User: The target is thymidylate kinase from Clostridia.

Target sequence: MSKFIVFEGLDGSGKGTQIRLLCEEFKRRGEAFQQTAEPTFSVTGGAIRDALNGNHPRHPAELAALFLTDRIYHNTGKFDGIELLLSQGKHVICDRYYYSSFAYQGTGCDMQWVMEMNLNCPNIRKPDLCIYLDVDPQRSKARVDGANKSLEIFEQDIAQITAIRNKFMKAFELLGERETIVLIDADRPVDEVAADVWDAVKRIL

Starting minibinder: MTSEEIKELLARKHGKKPKGEIEITDDDGEVYWINFVEADGKWFAIRYGSMEALVAEVSEEQAKELIKKYR

Folding the sequences together gives this model.
Amino acid sequence: MSKFIVFEGLDGSGKGTQIRLLCEEFKRRGEAFQQTAEPTFSVTGGAIRDALNGNHPRHPAELAALFLTDRIYHNTGKFDGIELLLSQGKHVICDRYYYSSFAYQGTGCDMQWVMEMNLNCPNIRKPDLCIYLDVDPQRSKARVDGANKSLEIFEQDIAQITAIRNKFMKAFELLGERETIVLIDADRPVDEVAADVWDAVKRIL
Amino acid sequence: MTSEEIKELLARKHGKKPKGEIEITDDDGEVYWINFVEADGKWFAIRYGSMEALVAEVSEEQAKELIKKYR
């Protein structure tokens, strides 16, 4: 039976690397799968990017609603939506989902409201598994900042990164047994993290 | 100004097009972008990815220098 698997984590947590390695494992096993990500490349995904890039800034509540709208499209899209892919027998490997909204938009808006608008929407599918790649906020920042050290424009905002991580943890606590969430220590070598990712995924296959 | 105050200001004070669009790629291959925006006679840097934007106040000289350097 096809499974809906979500990867979450701070920027710099290694999500891209771990998704690639999981996809390689699915290929070796002959499993049908499709990668996807949020925000989508739809019109609503474009509106989100337009808001974030400073071209048309939006109130935090509006941004939260745009992510919700994009997520509904992501689920129900007639050509590449999550529901369609699963019905075709493909596993869906998704880079970020409503857990990111709970953390990121739940900082700029009331978190309970952000959670309720997503969790009470019948057109937003619950994942079979959320893998959270847990990395220390200082390492997250160092990995991202290291990509362009010559542009040290931004205050080293460890407090904000820590707040986002704390919001993820709070969201997971509030979700409780409703969701299958596996926290994986991502401050380890890539291959050790990948082994733990595979252990979590194979338990639901 | 706090990041929240800057974000609120930018949400109210649009009309100036962002400039620069400096591309940053991290070790994981993820791409981030930095833009610069003038609002209320002040300059701000915006770094954005998939989920959020980080904002910081910068000097006009910093903004113009970086825009020229990475054009």

All structures and binding effects here are computed, not measured.

Binder strand residues Y48 and L54 rest against the target, Y48 on L52 and N53, L54 on F154. Is Y48F+L54I predicted to impair binding?

Model: No, predicted binding is about the same, so the starting design stays. Both replacements keep those contacts, and I54 adds target Q156. These similar side chains probably cover much the same surface.

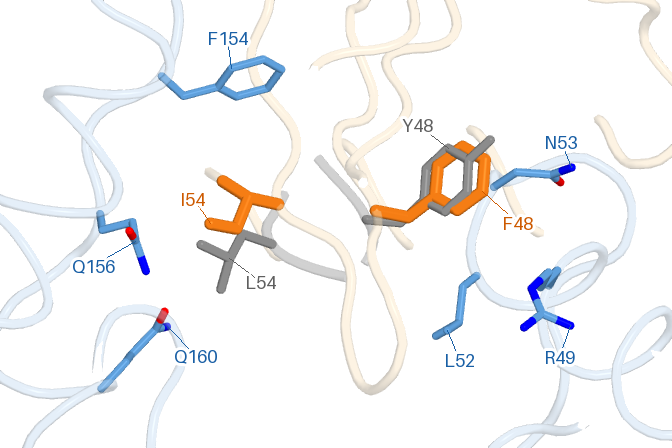
Y48F+L54I near target L52, N53 and F154, with old side chains gray, new ones orange and target residues blue. Dashes in these pictures mark polar contacts in a single prediction; the text counts only contacts that most of the models share.

User: In the binder's first helix, L10 lies against target P57. What is the net effect of L10F?

Model: A large loss in predicted binding. The variant has no reliable bound arrangement, so crowding by the bulkier ring is only a guess.

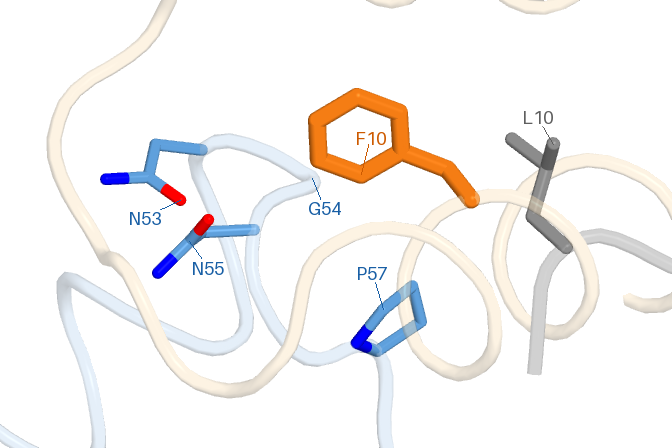
L10F overlaid on the earlier design's pose, near target G54 and P57.

User: V55, on the binder's fourth strand, grazes target F154. Would you expect V55F to loosen the hold?

Model: No, the predicted hold tightens, making this the best design so far. F55 still only grazes F154, but binder N35 and S50 gain hydrogen bonds to target N55 and R96, respectively. The benefit may be indirect.

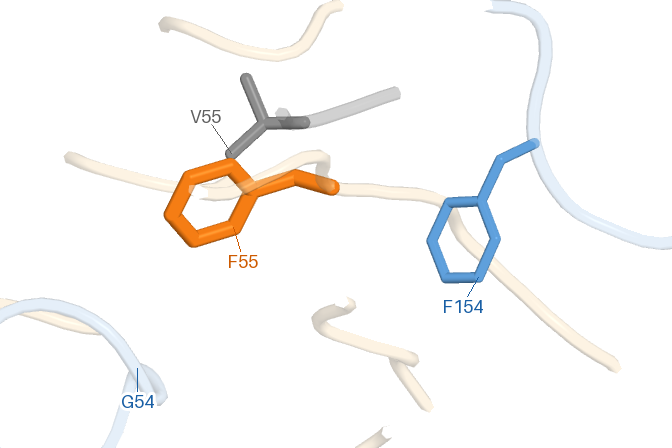
V55F near target G54 and F154.

User: On the binder's second strand, N35 hydrogen-bonds to target N55 and the N53 backbone. On the third, R47 contacts target F154. Is binding preserved in N35D+R47Y?

Model: No, predicted binding falls sharply. Y47 keeps the F154 contact, but D35 loses both bonds, plausibly because aspartate lacks asparagine's hydrogen-bond donor. Either mutation could contribute.

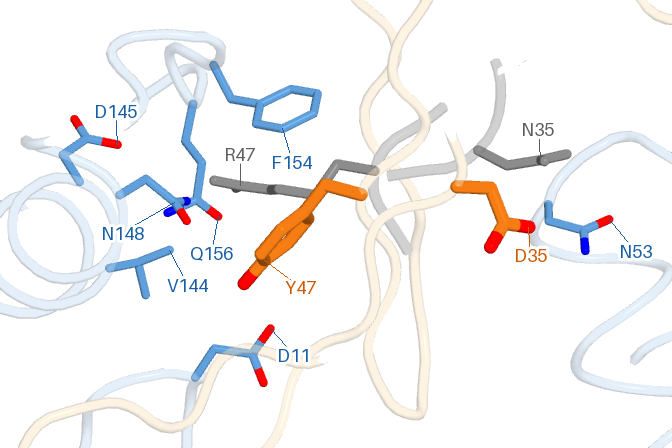
N35D+R47Y near target N53, N148 and F154.

User: Binder Y48 now touches target R49, L52 and N53. How does Y48F alone affect the bound state?

Model: The modelled bound state is destabilised. F48 keeps L52 and N53 but loses R49. The hydroxyl may help reach that arginine, a contact the starting design lacks, which could explain why Y48F+L54I is tolerated there.

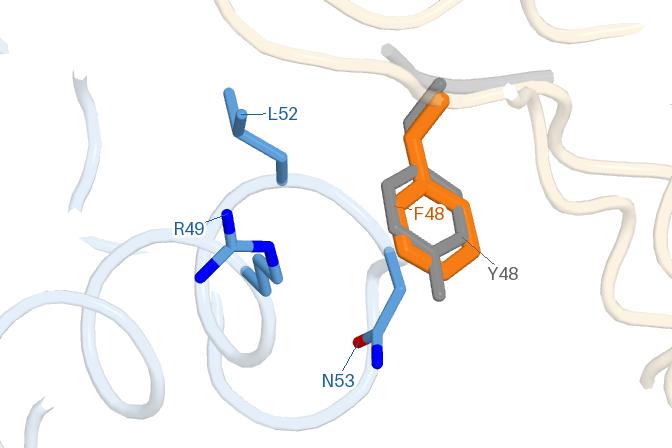
Y48F near target R49, L52 and N53.

User: Binder R47 leans on target F154, which binder F55 just brushes. Does R47L+F55V impair binding?

Model: Yes, predicted binding is severely impaired. Both replacements keep similar contacts, but binder N35 loses its bond to target N55. Undoing the helpful V55F probably contributes, while leucine's role is unresolved.

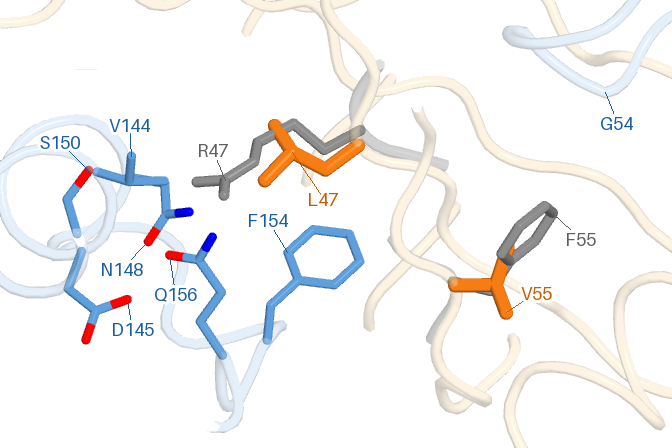
R47L+F55V near target G54, N148 and F154.

User: The binder's second-strand V37 skims target N55, and its loop residue E52 touches target Y104 near the like-charged D11. What is the net effect of V37I+E52D?

Model: A net gain in predicted binding, and both join V55F in the best design so far. I37 reaches target G54, and binder N35 settles against target N53. D52 still meets Y104 and remains near D11. Closer packing may explain the gain, though neither mutation is isolated.

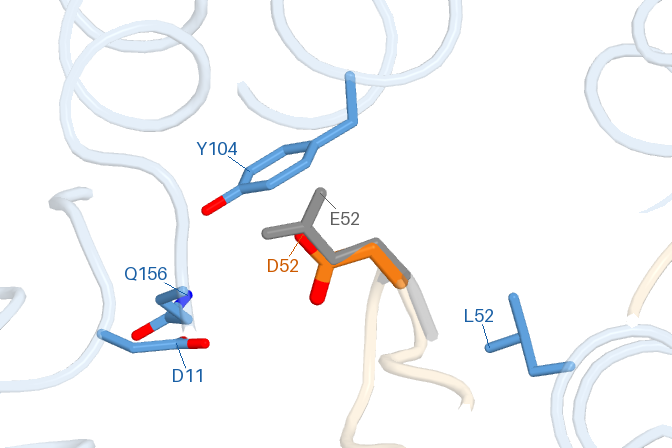
E52D near target D11 and Y104.

User: A45, on the binder's third strand, sits against target F154. Would you expect A45I to loosen the hold?

Model: Yes, the predicted hold loosens greatly. I45 touches target I153 and F154, while binder D28 loses bonds to the target's G16 and T17 backbone. A branched side chain may be too bulky here, shifting the binder.

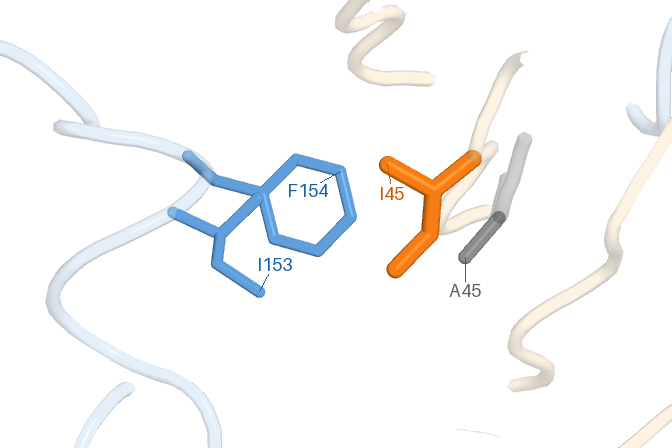
A45I near target I153 and F154.

User: The binder's first-strand D26 has no consistent partner, while N35 hydrogen-bonds to target N55 and the N53 backbone. Is binding preserved in D26S+N35D?

Model: No, it is predicted to be much weaker. S26 hardly reaches target A147, and D35 bonds to N53 but loses both original bonds. Both variants containing N35D fare badly, suggesting that the amide matters, although neither tests it alone.

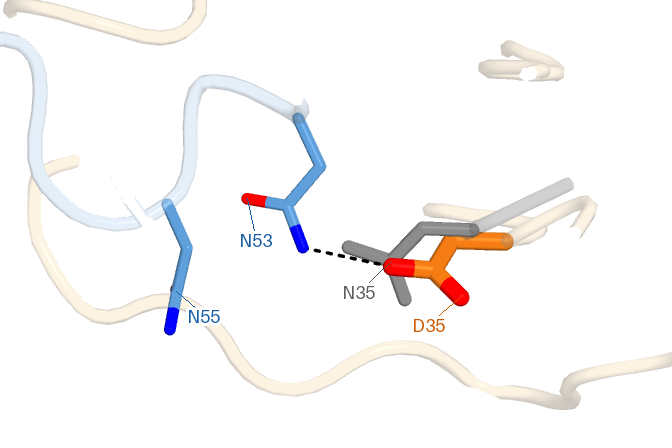
N35D near target N53 and N55.

User: Binder loop residue K16 hydrogen-bonds to the target's N55 backbone, and G29, on the binder's second strand, makes no lasting contact. How would you characterise the impact of K16Q+G29D?

Model: The complex is predicted to be about as stable, and neither mutation is kept. Q16 loses the bond, while D29 forms a salt bridge with target R20. The two changes may offset each other.

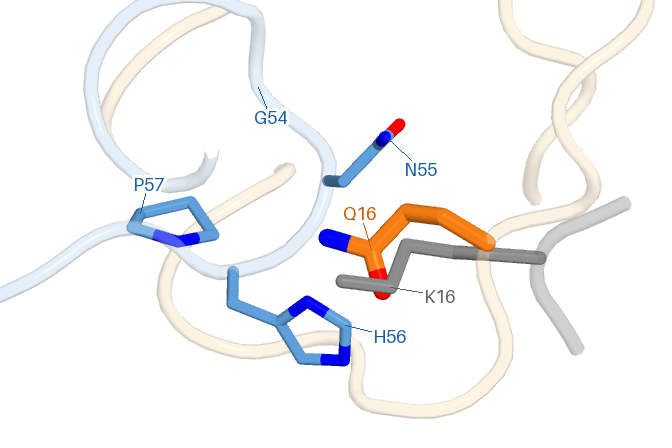
K16Q near target G54, N55 and P57.

User: The binder's third-strand I46 touches target N53, and its loop residue S50 hydrogen-bonds to target R96. Does I46H+S50W impair binding?

Model: Yes, computed binding is far weaker. H46 adds a bond to the target's L52 backbone, and W50 trades R96 for target P39 and R49. Binder K16 and N35 lose their bonds to the target backbone, so accommodating the new rings may displace neighbouring contacts.

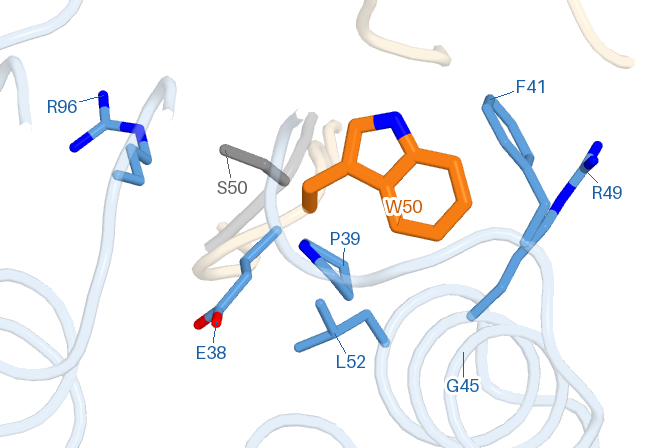
S50W near target P39, R49 and R96.

User: The binder's first-strand E21 brushes target N53, and its I37 rests on target G54. What is the net effect of E21K+I37F?

Model: A large predicted loss. K21 has no regular partner, F37 spreads across target N53, G54 and N55, and binder K16 loses its backbone bond to N55. The ring may crowd this loop, though the charge reversal could also matter.

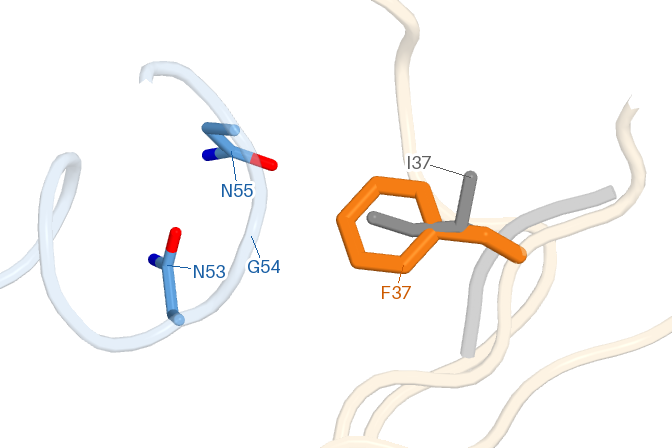
I37F near target N53, G54 and N55.

User: Binder Y48 still lies against target R49, L52 and N53. Would you expect Y48H to loosen the hold?

Model: Yes, the modelled hold loosens. Like phenylalanine, histidine keeps L52 and N53 but misses R49, suggesting that tyrosine's full reach is useful.

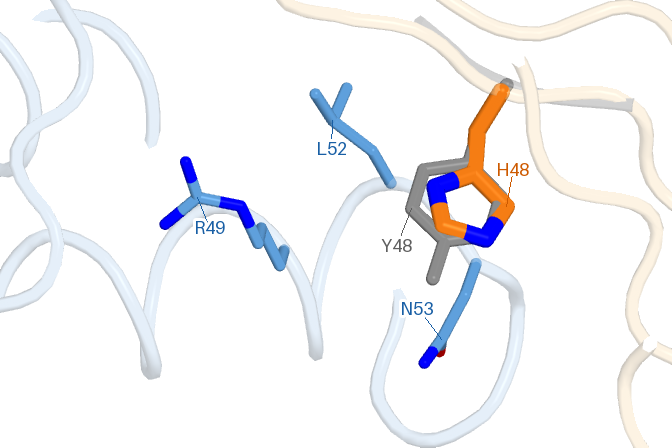
Y48H near target R49, L52 and N53.

User: Binder R47 now hydrogen-bonds to target N148 besides touching F154. Is binding preserved in R47K?

Model: Yes, predicted binding is essentially preserved, and the best design so far stays unchanged. K47 keeps F154 without the bond, so the side chain's hydrocarbon stretch may matter more than its tip.

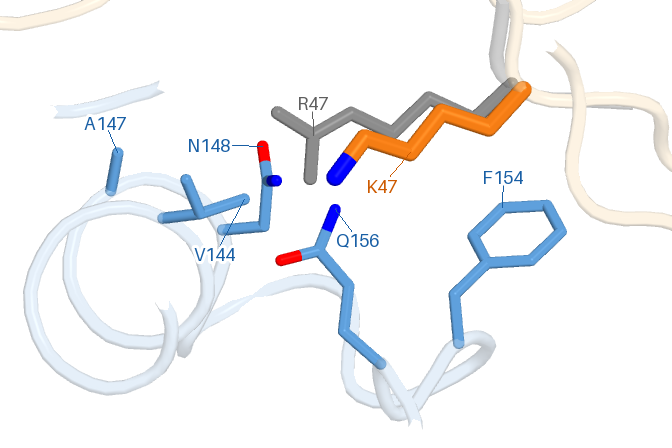
R47K near target N148 and F154.

User: Binder A45 meets target F154, while Q62, in the binder's second helix, skims target I153. What does A45V+Q62N do to the bound state?

Model: It is predicted to destabilise it. V45 keeps F154, but binder I34 loses its contact with that ring, and N62 has no consistent partner. As with A45I, extra bulk seems unwelcome, though Q62N may contribute.

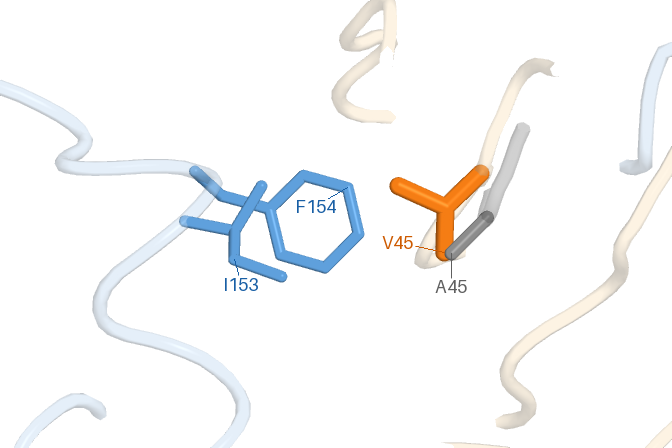
A45V near target I153 and F154.

User: Binder R47 contacts target N148 and F154, and binder S50 bonds to target R96. Does R47L+S50A impair binding?

Model: No, predicted binding improves, and both mutations are carried forward. The two positions lose their hydrogen bonds, but L47 lies against target L151 and F154, and A50 lightly touches several target residues, including F67 and R96. Binder D28 gains a salt bridge with target R143.

Leucine plausibly suits the nonpolar patch. However, it misses L151 in the poorly performing R47L+F55V, so context seems to matter and credit belongs to the pair.

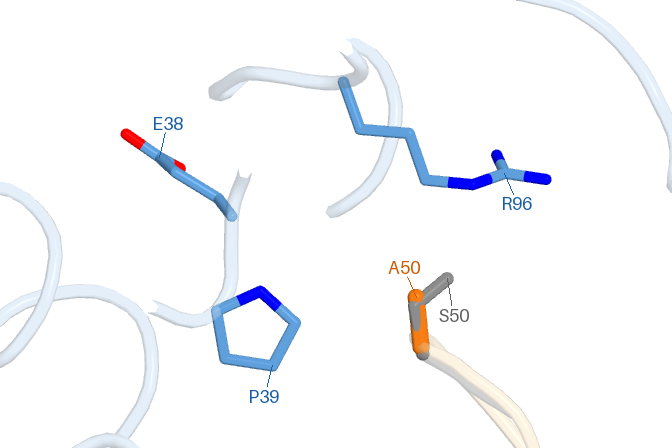
S50A near target E38, P39 and R96.

User: Binder L10 now grazes target G54 and P57, while binder L54 contacts target F154 and Q156. What is the net effect of L10F+L54I?

Model: A large net loss in predicted binding. I54 keeps its partners and F10 presses on G54, but binder A11 loses target P57 and binder K16 loses its bond to target N55. L10F is the likelier cause, given its poor result alone.

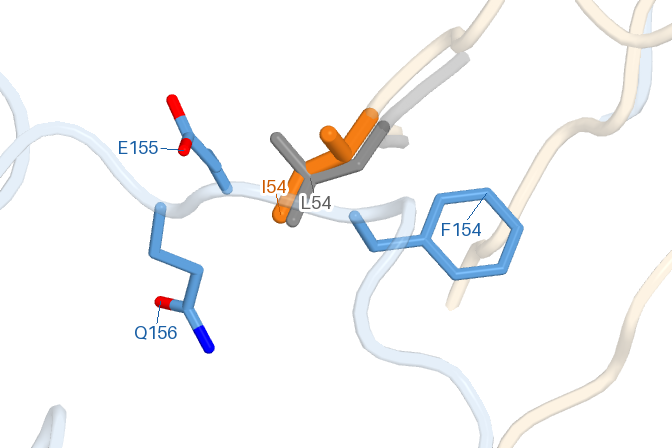
L54I near target F154 and Q156.

User: Which design is best overall?

Model: The one carrying V37I+R47L+S50A+E52D+V55F. It is predicted to bind far better than the starting design, with a confidently modelled interface.

Final sequence: MTSEEIKELLARKHGKKPKGEIEITDDDGEVYWINFIEADGKWFAILYGAMDALFAEVSEEQAKELIKKYR

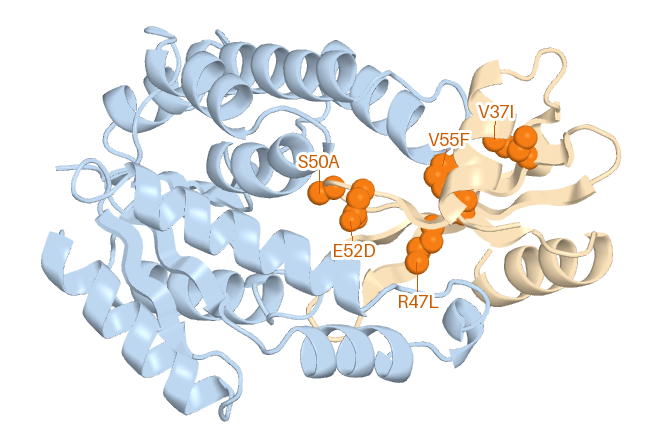
The final complex, with the target pale blue, the binder pale orange and mutated side chains as orange spheres.

User: What does this target want from a binder?

Model: The predictions favor nonpolar cover for target F154, supplied by binder I34, A45, L47, L54 and A56, with position 45 kept small. Along target R49 to N55, they favor the binder's amide at 35, tyrosine at 48 and phenylalanine at 55. Isoleucine at 37 is favored together with aspartate at 52, and leucine at 47 together with alanine at 50.

Binder M51 nestles among target F67, R96, S100 and Y104, while the binder's acidic D28 and E30 pair with target R143 and K15, though no variant tests these three positions.

The predictions argue against phenylalanine at binder position 10, branched bulk at 45 and shorter rings at 48. From paired mutations only, they also discourage aspartate at 35 and large rings at 37 or 50. Extra contacts seem to offer little when they come at the cost of the existing fit.